# An antibody on the helical face of a STAS domain

The surface this antibody covers is mostly helical, with leucines and phenylalanines set among small alanines and glycines, and some polar and charged residues alongside. It belongs to a STAS domain-containing protein from the Parcubacteria group.

Target sequence: MNKPTSEIRGRVAVIKFARTTHLGDDTGELLNPVIDECSGTNLRHFVLDVADVGHLNPHGFAIILGALLRAQGVGGNLVLCNANDRIKQFLESAQAPRKLFNYESVEVAVGALS

Starting antibody Fv: VH: QVQLQQPGAELVKPGASVKLSCKASGYTFTNYFMHWVKQRPGRGLEWIGRIVPANGDTAYNEKFKSKATLQVDKPSSTAYMQLSSLTSEDSAVYYCARLDFGSKYSMDYWGQGTTLTVSS VL: QAVVTQESALTTSPGETVTLTCRSSTGAVGSLFLVNWVQEKPDHLFTGLIGGFNKRLPGVPARFSGSLIGDKAALTITGGQTEDEAIYFCALLSFTHFVFGGGTKLTVL

The predicted pose of the binder on its target:
């Protein structure tokens, strides 16, 4: 799994996952340092761009919920954008609020956290 | 060493309010969520809610939204839970427990609990 | 709301392997929750064992392991000891709530 990339848009860090069929345990090992580094520069709001993620399994669920908890813990928030129908259905069945993932572009998601 | 210090007991009358405290030491208070849990004999554990010490944001179990109010005082590293309009159903042991949001997402350390007795 | 179900009681012997389970009425645990396991010993002594469904907390003996088995979360004690006699709760964290199972009383004879 390639390391997620990040960019800063105002007070929001946008983190994009590399193309993969699903998020695995190793994704958490790559994601958490990126979130921590951004938090160290006083960024507390995050957009996860999942355009290139095929679906979620239990590990992918753990990664998404864990990232949300990390952002909330530092007084910020986290949302997803570009989720495909499989990811949306998974998150709905997990009772995630639609405001976590109902964003069809990076720009819309960044606007929601601005 | 991590400690969550709670008073051992509180005795209150029906209709009153009480403010339970949880003083944290041995770690950076703002690096963990603080959760509150109710235990009654034979009824297991009920999650009441949690507070984010960094900014005071709260989330509550719907059952407790009109009963409990969570607060923190960052300078003293102390979490508080106020319980209002007390009845005998509120007699229980109340725990604070911190939750690690960094790696394991677990309630790793718990207070010893405050036994609340609501009695005429 | 999820109803979280655990065995009410289990009996094992020293040296044996025992598995405690935790299921949710609303679906597969690994798809809905981060799984925690907590041990209660006499006089309300609560200690965290497992977080993130399989991650042992510091100081927890290696005989404790967490896993997902089908729709359930599982706590396995490999080579149980008399000191493992306790009540074990699964504690399930979702996007919106945290819910506890009823607890399993483990007796070690």
């Amino acid at each position: 799994m390639n390391k997620p990339t990040s960019e800063i848009r105002g007070r929001v860090a946008v983190i994009k996952f590399a193309r993969t069929t699903h998020l695995g345990d190793d994704t958490g090992e790559l994601l958490n340092p990126v979130i921590d580094e951004c938090s160290g520069t006083n960024l507390r709001h995050f957009v996860l761009d999942v355009a290139d993620v095929g679906h979620l399994n239990p590990h992918g669920f753990a990664i998404i919920l864990g990232a949300l908890l990390r952002a909330q813990g530092v007084g910020g928030n986290l949302v997803l954008c570009n989720a495909n129908d499989r990811i949306k259905q998974f998150l709905e069945s997990a009772q995630a609020p639609r405001k976590l993932f109902n964003y069809e572009s990076v720009e819309v998601a960044v606007g929601a956290l601005s | 060493q991590v400690q969550l210090q709670q008073p051992g007991a509180e005795l209150v009358k029906p209709g009153a309010s009480v403010k339970l405290s949880c003083k944290a030491s041995g770690y950076t208070f703002t690096n963990y969520f603080m959760h509150w849990v109710k235990q009654r004999p034979g009824r297991g554990l009920e999650w009441i809610g949690r507070i984010v010490p960094a900014n005071g944001d709260t989330a509550y179990n719907e059952k407790f939204k009109s009963k409990a109010t969570l607060q923190v005082d960052k300078p003293s590293s102390t979490a508080y839970m106020q319980l209002s309009s007390l009845t005998s159903e509120d007699s229980a042991v109340y725990y604070c427990a911190r939750l690690d949001f960094g790696s394991k997402y677990s309630m790793d350390y718990w207070g010893q609990g405050t036994t609340l007795t609501v009695s005429s | 709301q999820a109803v979280v179900t655990q065995e009410s009681a289990l009996t094992t012997s020293p040296g044996e392997t025992v598995t405690l389970t935790c299921r949710s009425s609303t679906g597969a645990v690994g798809s809905l929750f981060l799984v925690n396991w907590v041990q209660e010993k006499p006089d309300h002594l609560f200690t965290g064992l497992i977080g993130g469904f399989n991650k042992r907390l510091p100081g927890v003996p290696a005989r404790f392991s967490g896993s997902l088995i089908g729709d359930k979360a599982a706590l396995t004690i490999t080579g149980g000891q008399t000191e493992d006699e306790a009540i074990y709760f699964c504690a399930l964290l979702s996007f919106t709530h945290f819910v506890f199972g009823g607890g399993t009383k483990l007796t070690v004879l």

All structures and outcomes here are computed rather than measured, with each change in binding reflecting how a structure prediction model scores that mutant's interface. Numbering is sequential along each chain. Antibody residues are marked VH or VL, and unmarked residues are the target's.

In the starting model, VH Phe33 rests against target Leu69, Gln72 and Gly73, VL Leu34 against Ala62 and Leu65, and VL Phe95 among nonpolar residues including Phe61, Leu68 and Leu100. Each mutant is made from, and compared with, the best design so far, called the incumbent.

## CDR-H3 and the light-chain loops

VH Gly102Asn + VL Gly30Lys is computed to be strongly unfavorable. In CDR-H3, the backbone of VH Gly102 hydrogen-bonds to target Arg70. The asparagine also bonds to Arg70, and its backbone reaches Asn32, but the antibody sits in a different pose. In CDR-L1, the lysine finds no steady partner where glycine grazed Pro58 and Phe61. Either glycine may allow a shape or close approach that larger residues cannot. The starting design remains the incumbent.

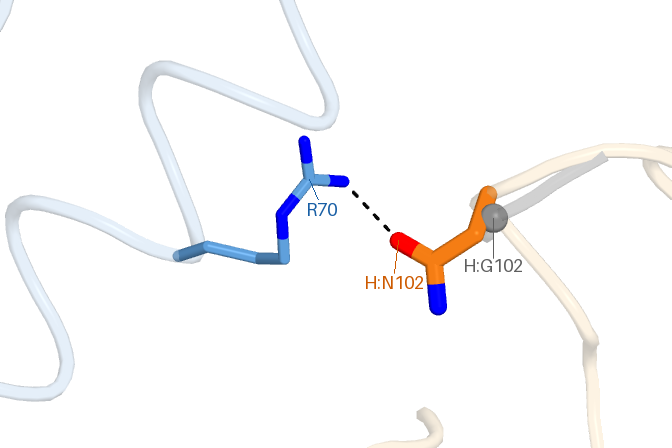
VH Gly102Asn near target Arg70, with the old binder laid onto the new pose, the old residue in gray, the new in orange and the target in blue. These views use one predicted model apiece and draw its polar contacts as dashes; the text counts only contacts that most of the models share.

With VL Ser31Asn + VL Phe95Ala, predicted affinity falls steeply. The serine of CDR-L1 had packed against target Phe90, and the phenylalanine of CDR-L3 against a broad hydrophobic patch including Phe61, Leu65, Leu68 and Leu91. The model cannot place the mutant with confidence. Cutting a ring down to a methyl group is the likelier cause, although the pair does not separate the two swaps.

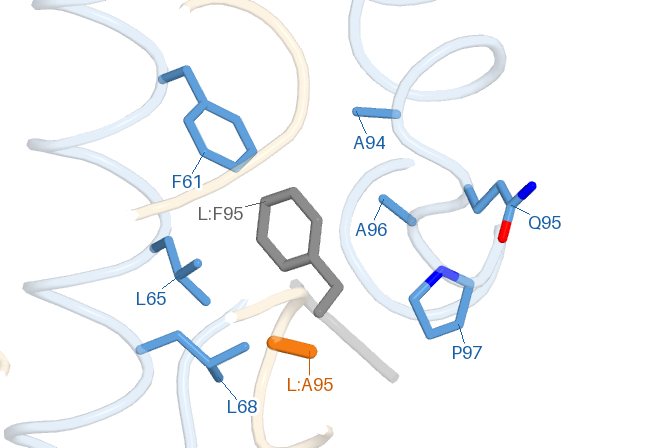
VL Phe95Ala laid onto the earlier pose, among target Phe61, Leu65, Leu68 and Ala94 through Pro97.

VL Leu34Ile + VL Thr96Ser is predicted to impair binding severely. The isoleucine meets target His59 instead of Ala62 and Leu65, and the serine gives up threonine's packing against Pro97. Elsewhere, contacts with Gly75, Phe90 and Leu91 disappear. Both swaps look conservative, but moving a branch point or removing a methyl group may be enough to unsettle a close fit.

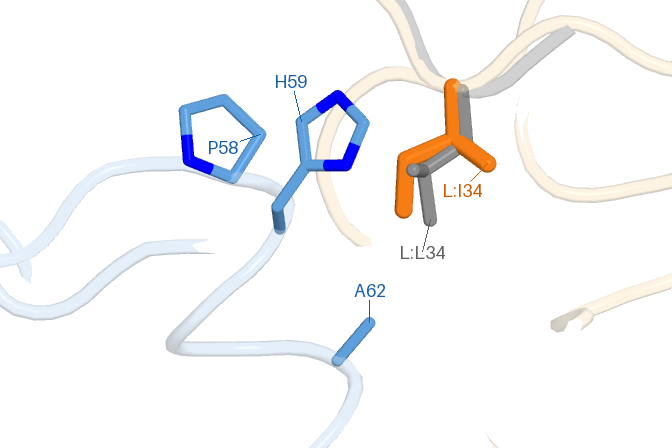
VL Leu34Ile with target Pro58, His59 and Ala62, the old binder laid onto the new pose.

VL Ser31Leu leaves predicted affinity about where it was. Leucine keeps the contact with target Phe90 and extends to Pro58. There seems to be room for a larger nonpolar side chain here, but the added contact brings no clear benefit, and the serine stays.

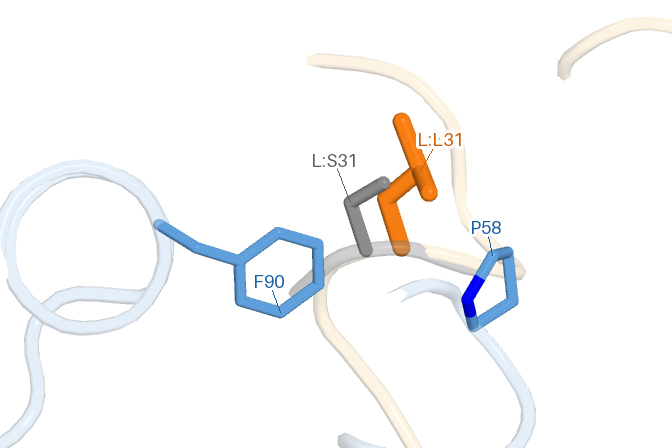
VL Ser31Leu beside target Pro58 and Phe90.

The modelled interface deteriorates sharply with VL Gly30Ala + VL Leu34Val. The glycine had lain at the fringe of target Pro58 and Phe61, and the leucine against Ala62 and Leu65. No reliable pose emerges, so new contacts cannot be read. Valine may be too short to reach the helix, or alanine may crowd the loop.

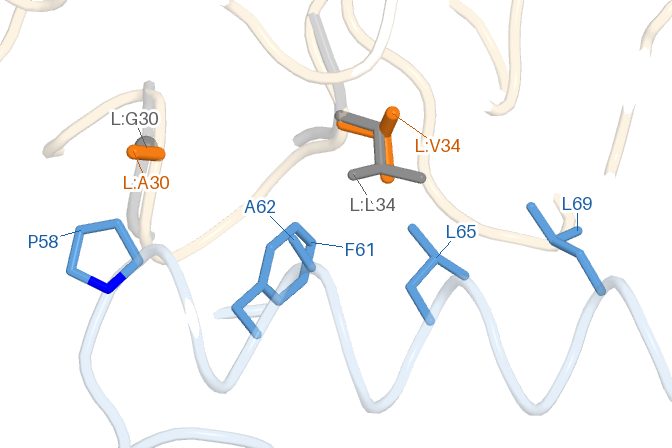
VL Gly30Ala + VL Leu34Val laid onto the earlier pose, with target Pro58, Phe61, Ala62, Leu65 and Leu69.

VH Lys104Pro is essentially neutral by the score. Neither residue holds a steady contact with the target. This point in CDR-H3 apparently tolerates both the loss of a charge and proline's restricted backbone, and the incumbent is unchanged.

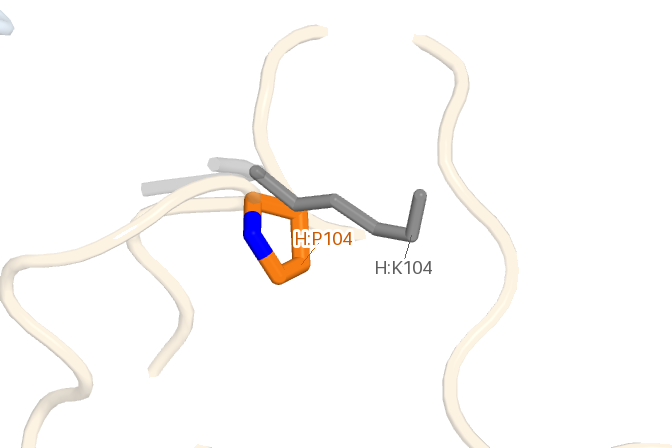
VH Lys104Pro, with no target residue close enough to be drawn.

## The polar contacts and CDR-L1

VH Met107Arg + VL Leu32Tyr is predicted to improve binding and becomes the incumbent. The tyrosine packs against target Ser93, where leucine had met Ala94. VH Arg107, like the methionine, has no steady target contact, yet the heavy chain's contacts shift. VH Lys104 gains a salt bridge and VH Tyr105 a hydrogen bond to Glu29, and VH Asn31 meets Val74, while some packing on Gly73 and Gly75 is lost. The arginine may act indirectly through CDR-H3, but neither swap can be credited alone.

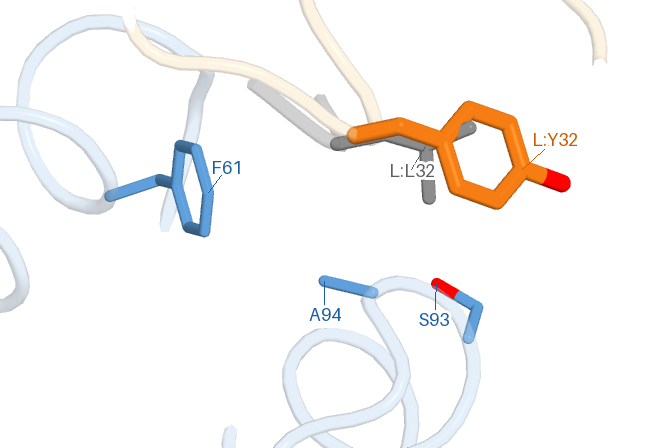
VL Leu32Tyr with target Phe61, Ser93 and Ala94.

On this new background, VH Lys104Pro + VL Asn54Leu makes little computed difference and is not kept. Proline now removes the salt bridge to target Glu29 and only brushes Asn32, while the leucine in CDR-L2 loses asparagine's faint contacts with Asp25 and His59. The VH Tyr105 bond to Glu29 and the VL Lys55 salt bridge to Asp25 also go. These polar links may contribute little, as is common when water competes for them, or new packing of VL Phe53 on Ile63 may compensate.

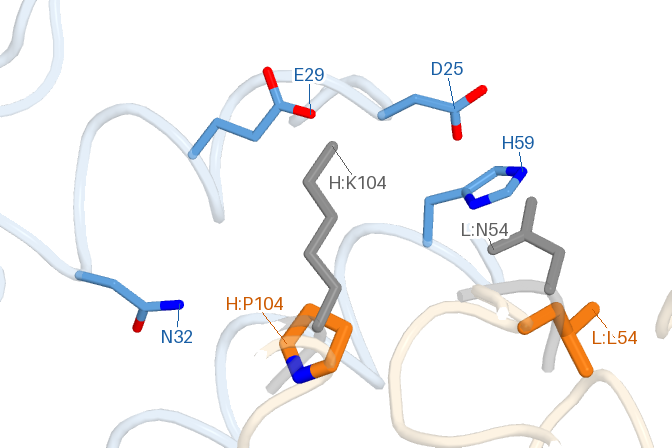
VH Lys104Pro + VL Asn54Leu with target Asp25, Glu29, Asn32 and His59.

Predicted affinity rises with VL Phe33Tyr, which is carried forward. Both rings merely graze target Phe61, so the effect appears to pass through their neighbors. VL Ser31 gains packing against Phe90, and VL Tyr32 now packs against Gln95 and hydrogen-bonds to it, although VH Tyr105 loses its bond to Glu29. The added hydroxyl plausibly settles CDR-L1 into a shape that better matches this surface.

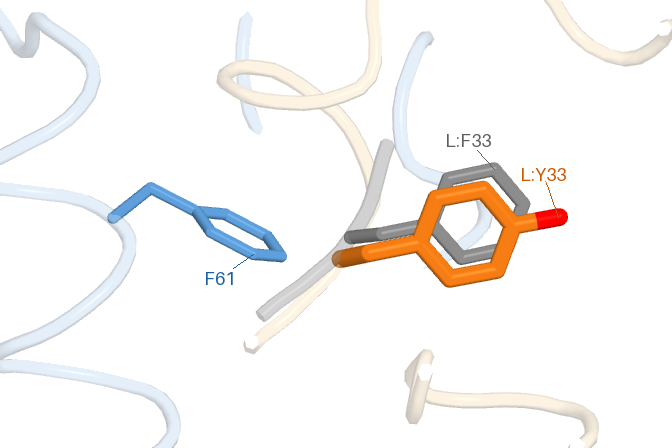
VL Phe33Tyr beside target Phe61.

## Along the helix from Pro58 to Val74

VL Phe53Pro + VL Phe95Leu is far inferior by the score. In CDR-L2, the phenylalanine had covered target Pro58 and His59, whereas proline hardly reaches His59. In CDR-L3, leucine retains only Phe61, Leu65 and Ala96 from the ring's wide patch. CDR-L1 also loses its hold on Phe90 and Gln95. Removing either aromatic surface could account for the drop.

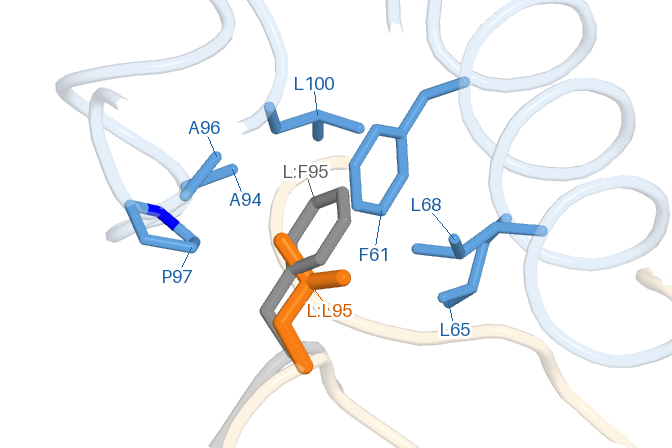
VL Phe95Leu among target Phe61, Leu65, Leu68, Ala94, Ala96, Pro97 and Leu100.

The modelled interface holds level with VH Tyr32Leu. This CDR-H1 position just skims target Gly73 with either side chain, which suggests that little depends on its ring. VL Leu34 picks up Leu69 while VH Asn31 lets go of Val74, and the incumbent stands.

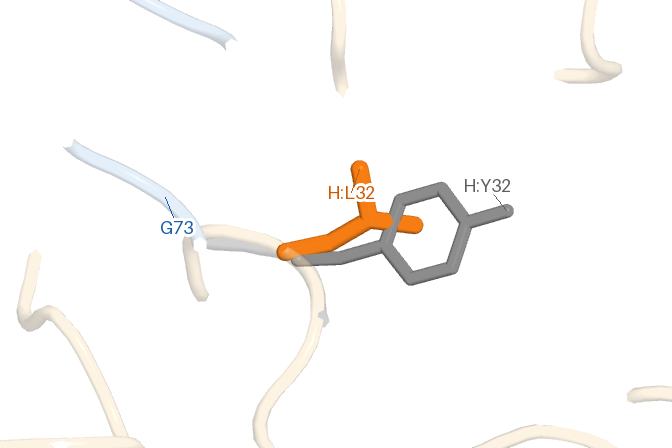
VH Tyr32Leu beside target Gly73.

VL Leu34Thr + VL Phe53Tyr is computed to be unfavorable. Threonine still packs against target Ala62 and Leu65, and tyrosine against Pro58 and His59, so their immediate partners do not explain the result. VH Phe101 gains Leu69, but CDR-L1 loses packing on Phe90 and Ala94 and the hydrogen bond to Gln95. The cost may lie in that disturbance, or in bringing hydroxyl groups to largely nonpolar contacts.

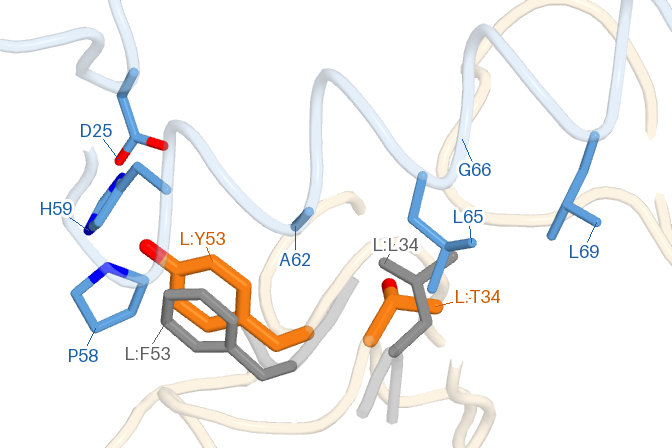
VL Leu34Thr + VL Phe53Tyr with target residues including Pro58, His59, Ala62 and Leu65.

For VL Phe53Gly + VL Ser94Ile, predicted affinity falls a long way. Glycine deletes the ring that lay on target Pro58 and His59, while isoleucine adds bulk where serine only just reached Leu65. The mutant's placement is too uncertain to interpret. Lost packing and crowding next to VL Phe95 are both possible causes.

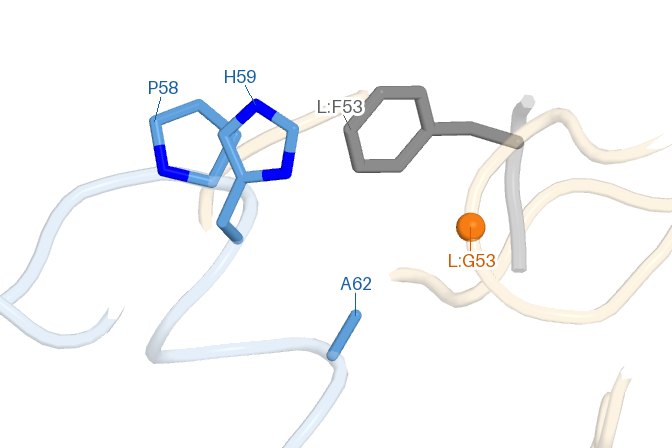
VL Phe53Gly laid onto the earlier pose, with target Pro58, His59 and Ala62.

## Around Ala94 and Gln95

VL Tyr32Thr scores about the same as the incumbent and is not adopted. Tyrosine packs against target Ala94 and Gln95 and hydrogen-bonds to the latter, whereas threonine makes only a glancing contact with Phe61. Those tyrosine contacts look useful in the structure, yet they appear to be dispensable.

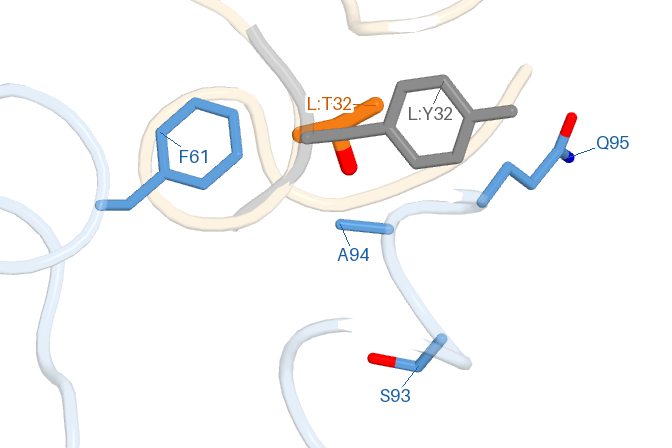
VL Tyr32Thr with target Phe61, Ser93, Ala94 and Gln95.

VL Tyr32Ile is likewise computed to be neutral. Isoleucine lightly touches target Phe61 and Ala94, and its side chain cannot form the hydrogen bond to Gln95. VL Ser31 also slips off Phe90. The position seems to accept a smaller residue whether polar or nonpolar, but with no gain the tyrosine stays.

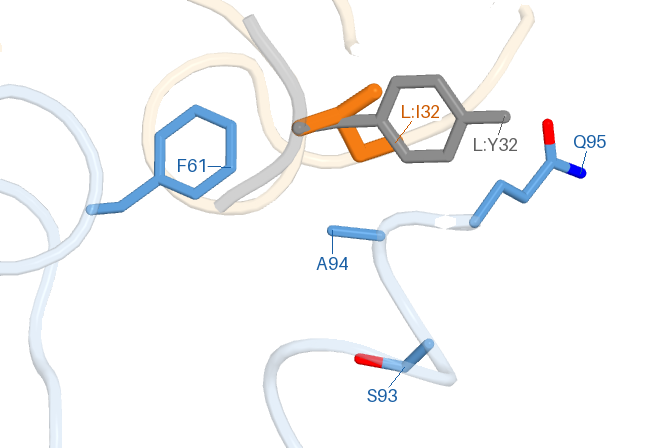
VL Tyr32Ile with target Phe61, Ser93, Ala94 and Gln95.

VL Phe95Leu on its own is predicted to impair binding greatly. Leucine keeps target Phe61, Leu65, Ala96 and Leu100 but no longer packs against Leu68, Leu91, Ala94, Gln95 or Pro97. VL Ser31 loses Phe90 too, though the previous mutant tolerated that. This swap is therefore enough for a large loss without VL Phe53Pro. Hydrophobicity alone seems insufficient, and the patch probably needs the reach and flat face of the ring.

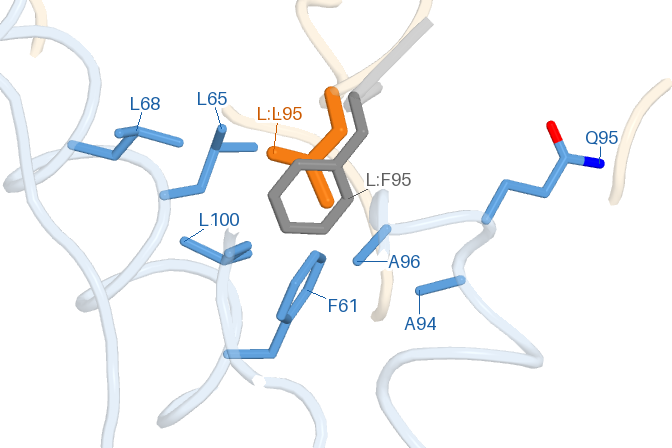
VL Phe95Leu among target Phe61, Leu65, Leu68, Ala94, Gln95, Ala96 and Leu100.

With VH Ala54Gly + VL Tyr32Met, predicted affinity scarcely moves. In CDR-H2, glycine gives up alanine's contact with target Val74. Methionine keeps packing against Gln95 but loses the hydrogen bond and the Ala94 contact. Both positions appear forgiving, and the incumbent is retained.

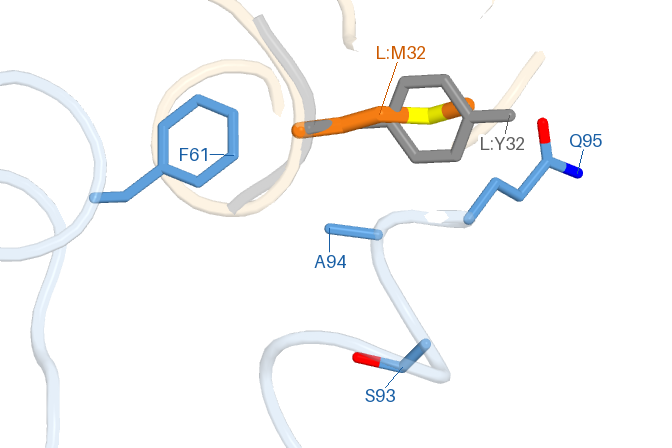
VL Tyr32Met with target Phe61, Ser93, Ala94 and Gln95.

## The whole interface

The best design carries VH Met107Arg + VL Leu32Tyr + VL Phe33Tyr. It is far superior to the start by the score, and its interface is modelled with confidence.

Its sequence: VH: QVQLQQPGAELVKPGASVKLSCKASGYTFTNYFMHWVKQRPGRGLEWIGRIVPANGDTAYNEKFKSKATLQVDKPSSTAYMQLSSLTSEDSAVYYCARLDFGSKYSRDYWGQGTTLTVSS VL: QAVVTQESALTTSPGETVTLTCRSSTGAVGSYYLVNWVQEKPDHLFTGLIGGFNKRLPGVPARFSGSLIGDKAALTITGGQTEDEAIYFCALLSFTHFVFGGGTKLTVL

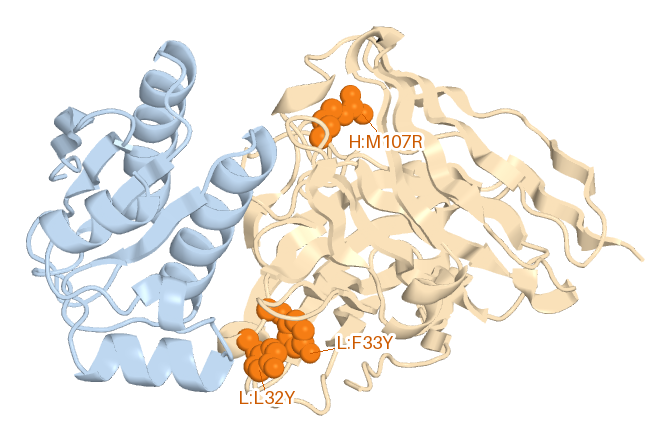
The final complex, with the target in pale blue, the binder in pale orange and the side chains that differ from the start as orange spheres.

The predictions favor a binder that fits the target's nonpolar surface closely with its light chain. The clearest requirement is phenylalanine at VL 95, spanning the patch from Phe61, Leu65 and Leu68 across to Leu91 and Leu100. They also favor leucine at VL 34 against Ala62 and Leu65, and phenylalanine at VL 53 over Pro58 and His59. Every mutant altering either position fares worse, though always with a second swap present.

Around that core, tyrosine is favored over phenylalanine at VL 33, apparently for its effect on the loop. Arginine at VH 107 and tyrosine at VL 32 are favorable as a pair, but in the best design threonine, isoleucine or methionine serves about as well at VL 32. The salt bridges to Asp25 and Glu29 and the heavy-chain contacts with Val74 look more negotiable.

The swaps to avoid are those that shrink VL Phe95 and, less certainly, those that strip the ring from VL 53, put a beta-branched residue at VL 34, or replace the glycines at VL 30 and VH 102.